# Fitting an antibody to a charged helical surface

How should a binder cover a surface where charges and hydrophobic groups lie side by side? Burying a charge costs it water, and a new partner may or may not repay that loss. This mostly helical site, on a DUF2218 domain-containing protein from Chloroflexota, posed that problem for an antibody Fv. All structures and binding effects described here were computed, not measured.

Target: METNVLTAEATVATANASKIMKWLCGHFKMKVPAEYNDVSGHVNFPFGVCTMTATDTALLIRVQAPDAESFERVKLVVSDHLERFGRKEALTVVWQN

Starting Fv: VH: DVQLQESGPGLVKPSQSLSLTCTVTGYSITSVGDYNWIRQFPGNKLEWMGYIYDEELIDYNPSLKSRISITRDTSKNQFFLQLNSVTTEDTATYYCAIMSSSFEYWGQGTLVTVSA VL: DIVLTQSPTIMSVSPGEKVTLTCSASSSPEPSIMYWYQQKPGSSPKVWIYSDSVLASGVPARFSGSGSGTSYSLTISSMEAEDAASYFCLQETGDSFTFGGGTKLELK

Predicted starting complex, target first:
């Protein structure tokens, strides 16, 4: 796929990356196709894709979408839920394009 | 100054549908948040009914899933509740609420009585 | 179906006394996040504690939350008149939110 795909990445520092990732993926799996294990996760929204890698110190996140409207939607959905599940650690998501 | 206002009929007959509108000012309903309906029964018990994030991300209380619908109209900055086949057990105060990682905003609630 | 039990239903407490409100869940699936709400008569509920233990903005420091698994509590270190209200716990799981039945906290 070499057409107009928009992408962004974020690194969220946390010692609980795998737990947070599994909470995110488990939540979304109730609504959309998702697959995950202790170290990686993949969520297929109708408007975009989110992939995650959990390390001992961080959750690495990548989102992609086919257009600007969908791109903003996938970033907001992922960041809002991550910050919700990470509230005890005051986690925040900063997207890098 | 975000404000939510519930509106709709205060009296509904059994077997009919209950329809409510939440009108939002000071915040766009296309912005981040879950747009919820919650009800409170006589005796003060609270029940989460469901939310809409957008048309592709909607979640309902499993006990209501067969008869509930939550929708929105972004041009009017409103979201809606429809509850079908009501009984007197659906008599409650109905709240709309916006919930996100950073905040919660609630309406003041509207009483709906289901009575013959 | 998950049931949240709050006991007692009504609690009367003198000014200055320590208050402990409890919430017991029938199960605690993952993910599971616990919240507390305060409600005064004639008003909508207000979120009071997020994620077991994080106080909402404007909540006095005399409040605290704790717990894990199926057992949670809200504590007021020293009861004040303004704390008289109903308190509800809420459990968020992957597919639903469940409220407890509430405890009405009264000033004696």

H: and L: mark heavy- and light-chain residues, numbered sequentially along each chain; unprefixed residues belong to the target. Each design was compared with the reference, the best design up to that point.

## 1. H:D54A

H:Asp54, in CDR-H2, lay against Arg73 and formed a salt bridge with it. Alanine appeared to improve predicted binding, and this design became the reference.

H:Ala54 only grazed Phe47, while L:Glu92 gained a salt bridge to Arg84. Since H:Glu56 also paired with Arg73 at the start, a second carboxylate may not have repaid its desolvation.

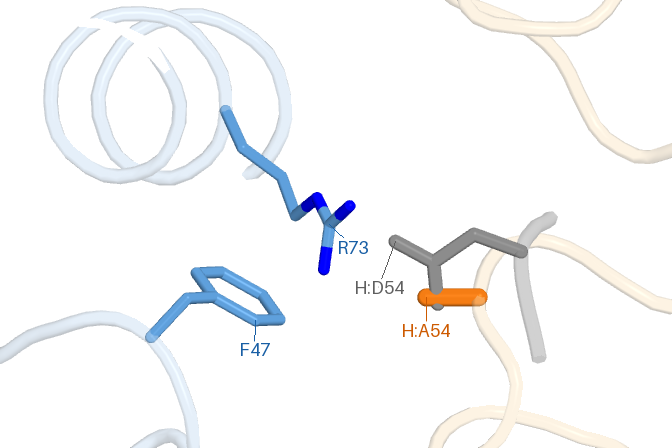
H:D54A near Phe47 and Arg73, with the old side chain gray, the new one orange and target residues blue. Only one of the repeated predictions is pictured each time, with dashes for its possible hydrogen bonds; some don't hold up in repeat predictions, and the text doesn't count them.

## 2. H:S101L

H:Ser101, in CDR-H3, hydrogen-bonded to Asp80, made backbone bonds to Asp80 and Arg87, and touched Glu83 and Arg84. With leucine, the modelled interface became far weaker.

Leucine met Glu83 and Arg87, keeping the backbone bond to Arg87 but neither bond to Asp80. A bulky hydrocarbon probably suited this charged cluster poorly.

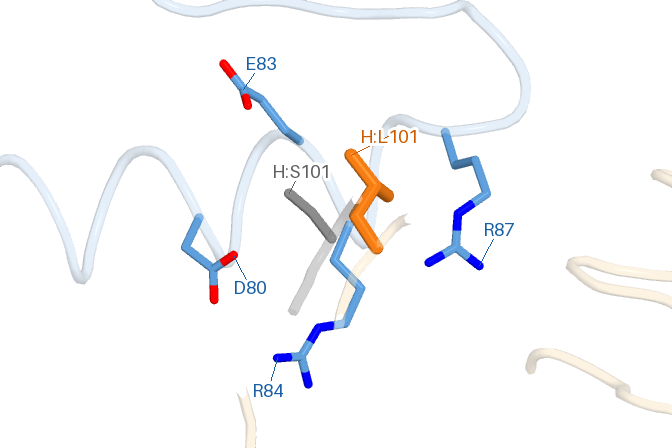
H:S101L with Asp80, Glu83, Arg84 and Arg87.

## 3. H:V32G

H:Val32, in CDR-H1, rested on Asp80. Judged against the reference, the glycine variant's predicted hold was neither firmer nor looser, so valine stayed.

Glycine hardly reached Leu76 or Asp80. Hydrogen bonds to Asp80 formed from the H:Gly33 backbone and H:Tyr53, while those from H:Ser101 disappeared, perhaps an even trade.

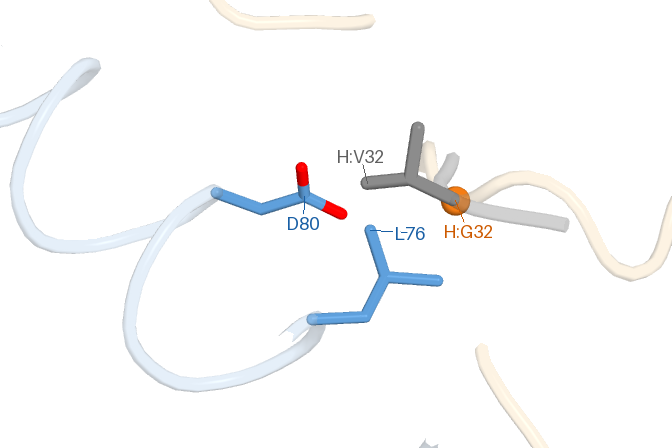
H:V32G beside Leu76 and Asp80.

## 4. H:S100Y

H:Ser100, in CDR-H3, only brushed Asp80, Arg84 and Arg87. Tyrosine appeared to impair computed binding and was dropped.

The ring settled on Asp80, and H:Val32 shifted its contact from Asp80 to Leu76. Covering a carboxylate without adding a hydrogen bond was probably costly.

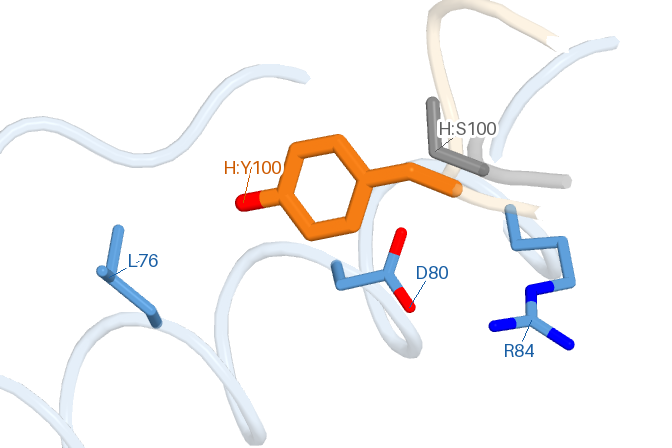
H:S100Y with Leu76, Asp80 and Arg84.

## 5. H:D59S

H:Asp59, in CDR-H2, formed a salt bridge with Lys31. Serine made the predicted interface stronger, and the new reference carried both H:D54A and H:D59S.

Serine scarcely contacted Lys31, but L:Asp95 now lay against that lysine, and H:Tyr53 hydrogen-bonded to Asp80. Removing one acid may have let another engage Lys31 with less repulsion.

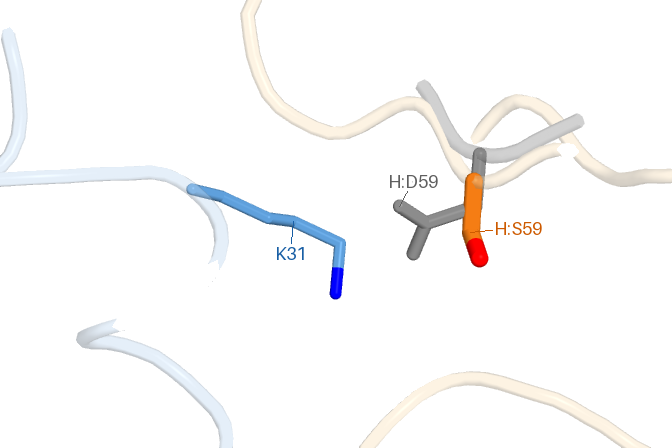
H:D59S next to Lys31.

## 6. H:A54D

H:Ala54 made only glancing contact with Arg73. With aspartate restored, the predicted hold was looser than the reference's, so alanine remained.

The salt bridge to Arg73 returned, and L:Val54 gained contact with Lys88. Alanine had now prevailed in two backgrounds, supporting the inference that this ion pair cost more than it supplied.

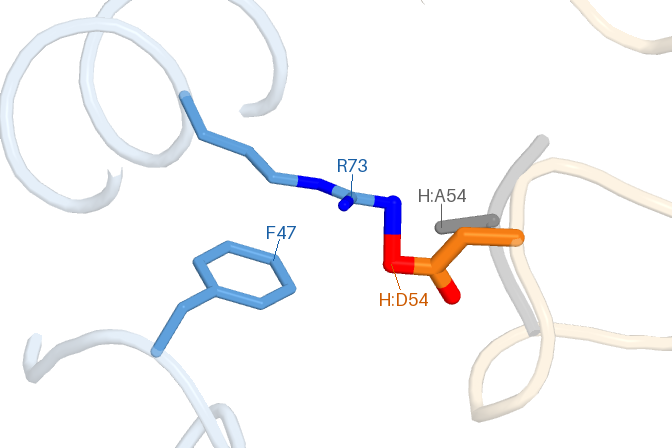
H:A54D with Phe47 and Arg73.

## 7. H:L57M

H:Leu57, in CDR-H2, nestled against Lys31, Phe47 and Val77. Methionine appeared to leave predicted binding essentially unchanged, and leucine was kept.

Methionine retained Lys31 and Phe47 and exchanged Val77 for Phe28 and Phe45, while L:Ser51 lost a hydrogen bond to Arg87. This largely nonpolar patch seemed to accept either hydrophobic shape.

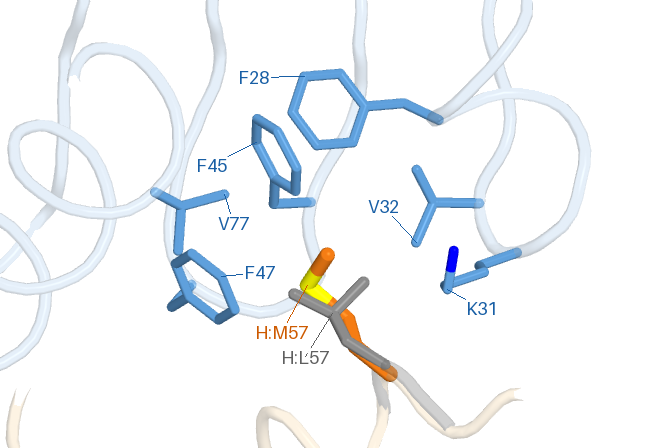
H:L57M among Phe28, Lys31, Val32, Phe45, Phe47 and Val77.

## 8. L:D95Y

L:Asp95, in CDR-L3, touched Met30 and Lys31 and formed a salt bridge with the lysine. Under this substitution the computed interface became weaker, and aspartate stayed.

Tyrosine leaned on His27 instead. Lys31 lost both the salt bridge and a hydrogen bond from H:Tyr51, and a new bond from the H:Ile58 backbone apparently could not compensate.

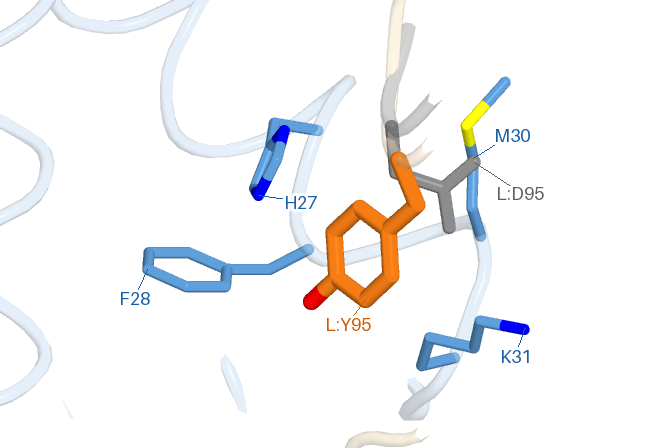
L:D95Y with His27, Phe28, Met30 and Lys31.

## 9. H:V32G

In the reference, which now included H:Ser59, H:Val32 contacted Leu76 and Asp80. The glycine variant's predicted hold was firmer, and it became the reference.

Again the H:Gly33 backbone bonded to Asp80 as H:Ser101 let go. H:Tyr53 also gained packing against Asp80, and H:Glu56 against Phe47. Removing the side chain may have let the loop approach more closely, although the contacts did not clearly explain why design 3 had shown no benefit.

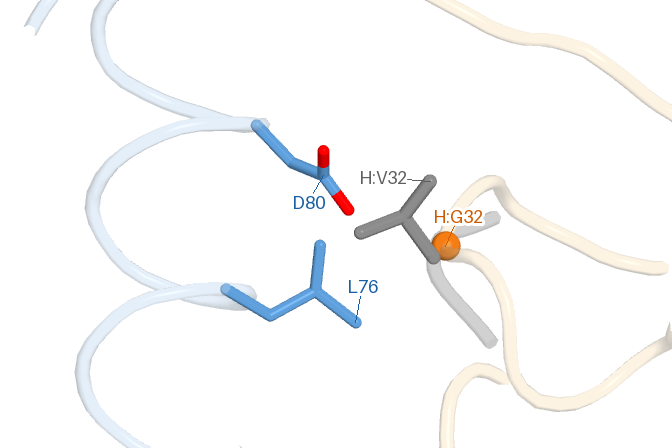
H:V32G beside Leu76 and Asp80.

## 10. L:S32I

L:Ser32, in CDR-L1, just grazed Trp23. Isoleucine appeared to have no real effect on predicted binding and was not adopted.

It found no consistent target contact, so its added hydrophobic surface presumably went unused.

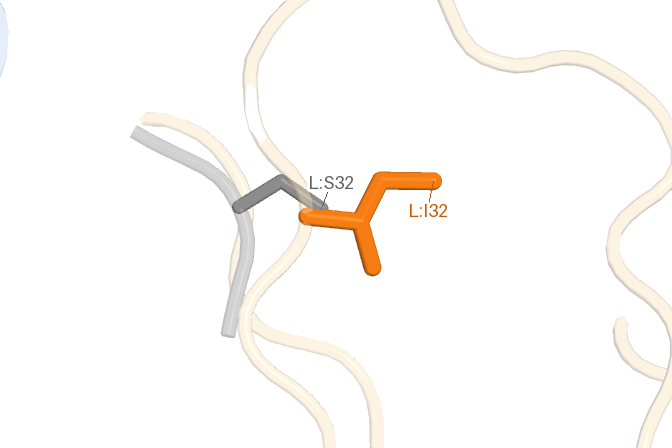
L:S32I, with no target residue near enough to draw.

## 11. L:S32V

The same serine, at the edge of Trp23, was replaced with valine. The modelled interface became neither stronger nor weaker, and serine remained.

Valine also only brushed Trp23, while L:Glu92 gained packing against Arg84. This position seemed too peripheral for either branched side chain to matter.

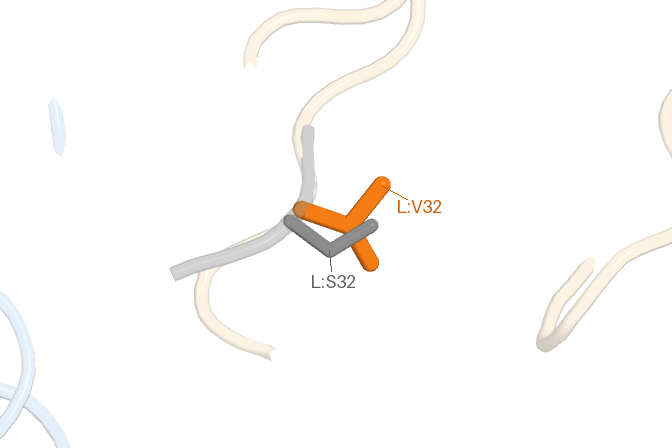
L:S32V, with no target residue within drawing range.

## 12. L:D95L

L:Asp95 still touched Met30 and paired with Lys31. Against the reference, the leucine variant's predicted hold was far looser, and it was discarded.

Leucine contacted His27, Met30 and Lys31 but offered no charge. H:Tyr53 also lost packing against Asp80 and His81, while bonding to the Val77 backbone. Both replacements for L:Asp95 had removed the salt bridge, suggesting that Lys31 needed this partner.

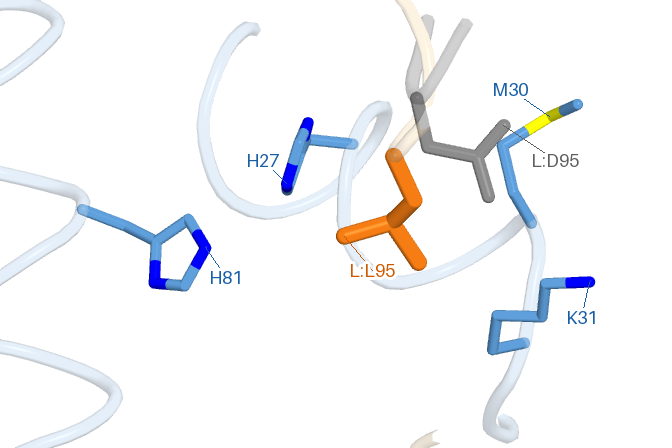
L:D95L with His27, Met30, Lys31 and His81.

## 13. H:Y53L

H:Tyr53, in CDR-H2, covered Val77, Asp80 and His81 and hydrogen-bonded to Asp80. Leucine appeared to impair modelled binding, so tyrosine was retained.

Leucine reached only Val77. H:Ser101 regained its bonds to Asp80, but H:Gly33 lost its own, and H:Glu56 lost its salt bridge to Arg73. Tyrosine's broad ring and hydroxyl probably served this mixed surface better.

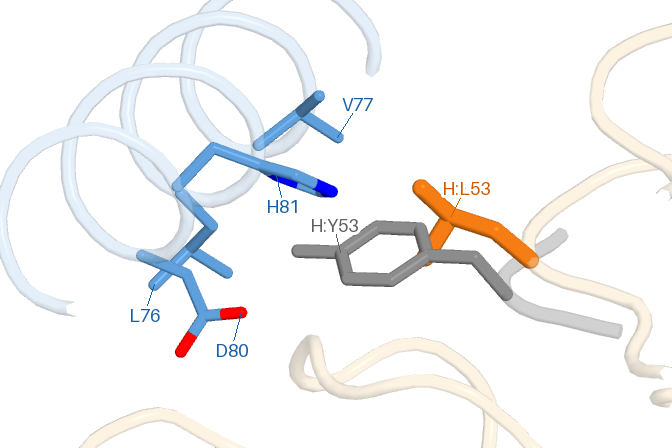
H:Y53L with Leu76, Val77, Asp80 and His81.

## 14. L:Y50L

The framework residue L:Tyr50 lay against Arg87. With leucine, the predicted interface was about as strong as before, and the reference stood.

Leucine kept that contact, and L:Val54 joined it. Packing against this arginine apparently did not require an aromatic ring.

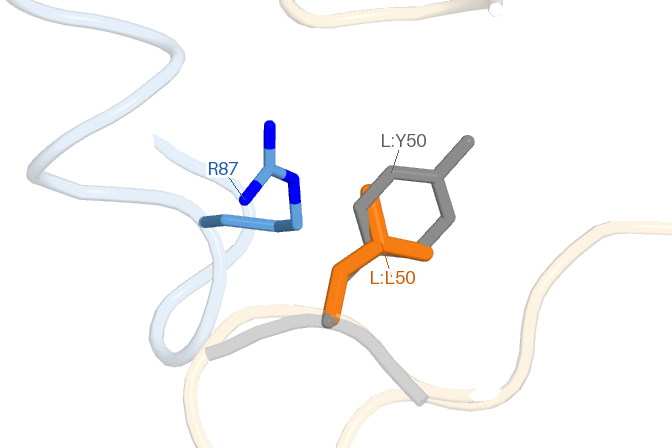
L:Y50L against Arg87.

## 15. H:G32F

H:Gly32 had only slight contact with Leu76 and Asp80. The phenylalanine variant's computed hold was far looser than the reference's, so glycine stayed.

The ring pressed on both residues, but the bond from H:Gly33 to Asp80 vanished, as did the contacts of H:Glu56 with Phe47 and H:Ser101 with Glu83. Bulk probably held the loop away, consistent with glycine matching or surpassing valine.

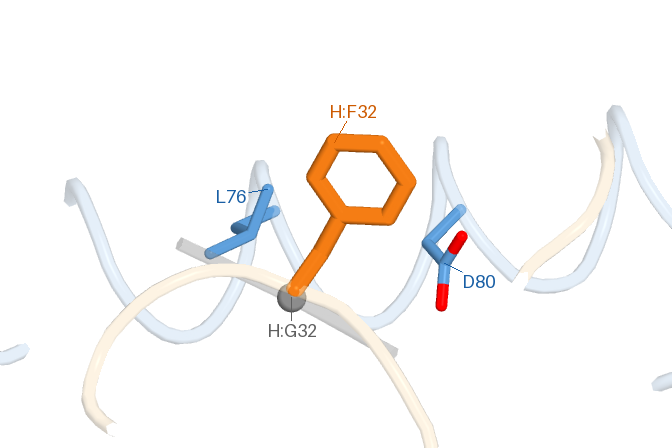
H:G32F beside Leu76 and Asp80.

## What the target wants

Design 9 was the best overall. It combined H:D54A, H:D59S and H:V32G, and was predicted to bind far better than the starting Fv.

Its sequence: VH: DVQLQESGPGLVKPSQSLSLTCTVTGYSITSGGDYNWIRQFPGNKLEWMGYIYAEELISYNPSLKSRISITRDTSKNQFFLQLNSVTTEDTATYYCAIMSSSFEYWGQGTLVTVSA VL: DIVLTQSPTIMSVSPGEKVTLTCSASSSPEPSIMYWYQQKPGSSPKVWIYSDSVLASGVPARFSGSGSGTSYSLTISSMEAEDAASYFCLQETGDSFTFGGGTKLELK

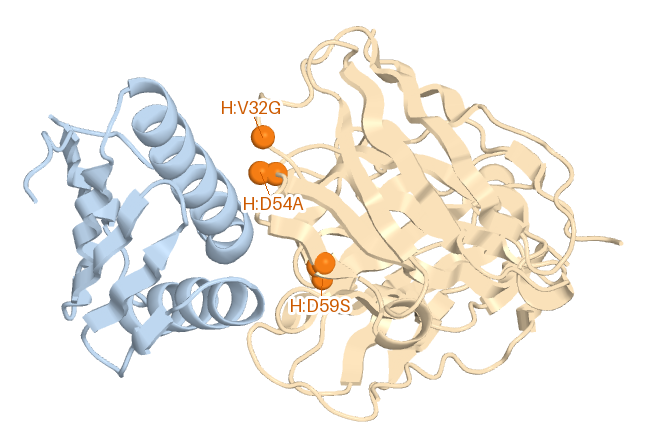
The final complex, with the target pale blue, the binder pale orange and side chains that differ from the start as orange spheres.

The predictions favored one acidic partner for Lys31, supplied by L:Asp95, and one for Arg73, supplied by H:Glu56, with small neutral residues at H:59 and H:54. This was no universal rule, since Arg84 paired with both H:Asp34 and L:Glu92. Those two acids went untested, as did H:Glu56, L:Asp52 at Lys88, and the packing of L:Pro31 and L:Ile33 on Trp23 and Phe85.

Around Asp80, the models favored tyrosine at H:53, glycine at H:32 with the neighboring backbone free to hydrogen-bond, and small serines at H:100 and H:101. Either tested hydrophobic side chain served at H:57 and L:50, while L:32 mattered little.

The changes to avoid, by these predictions, were bulk near Asp80, restoring the acid at H:54, and trading the charge of L:Asp95 or the ring and hydroxyl of H:Tyr53 for nonpolar contact.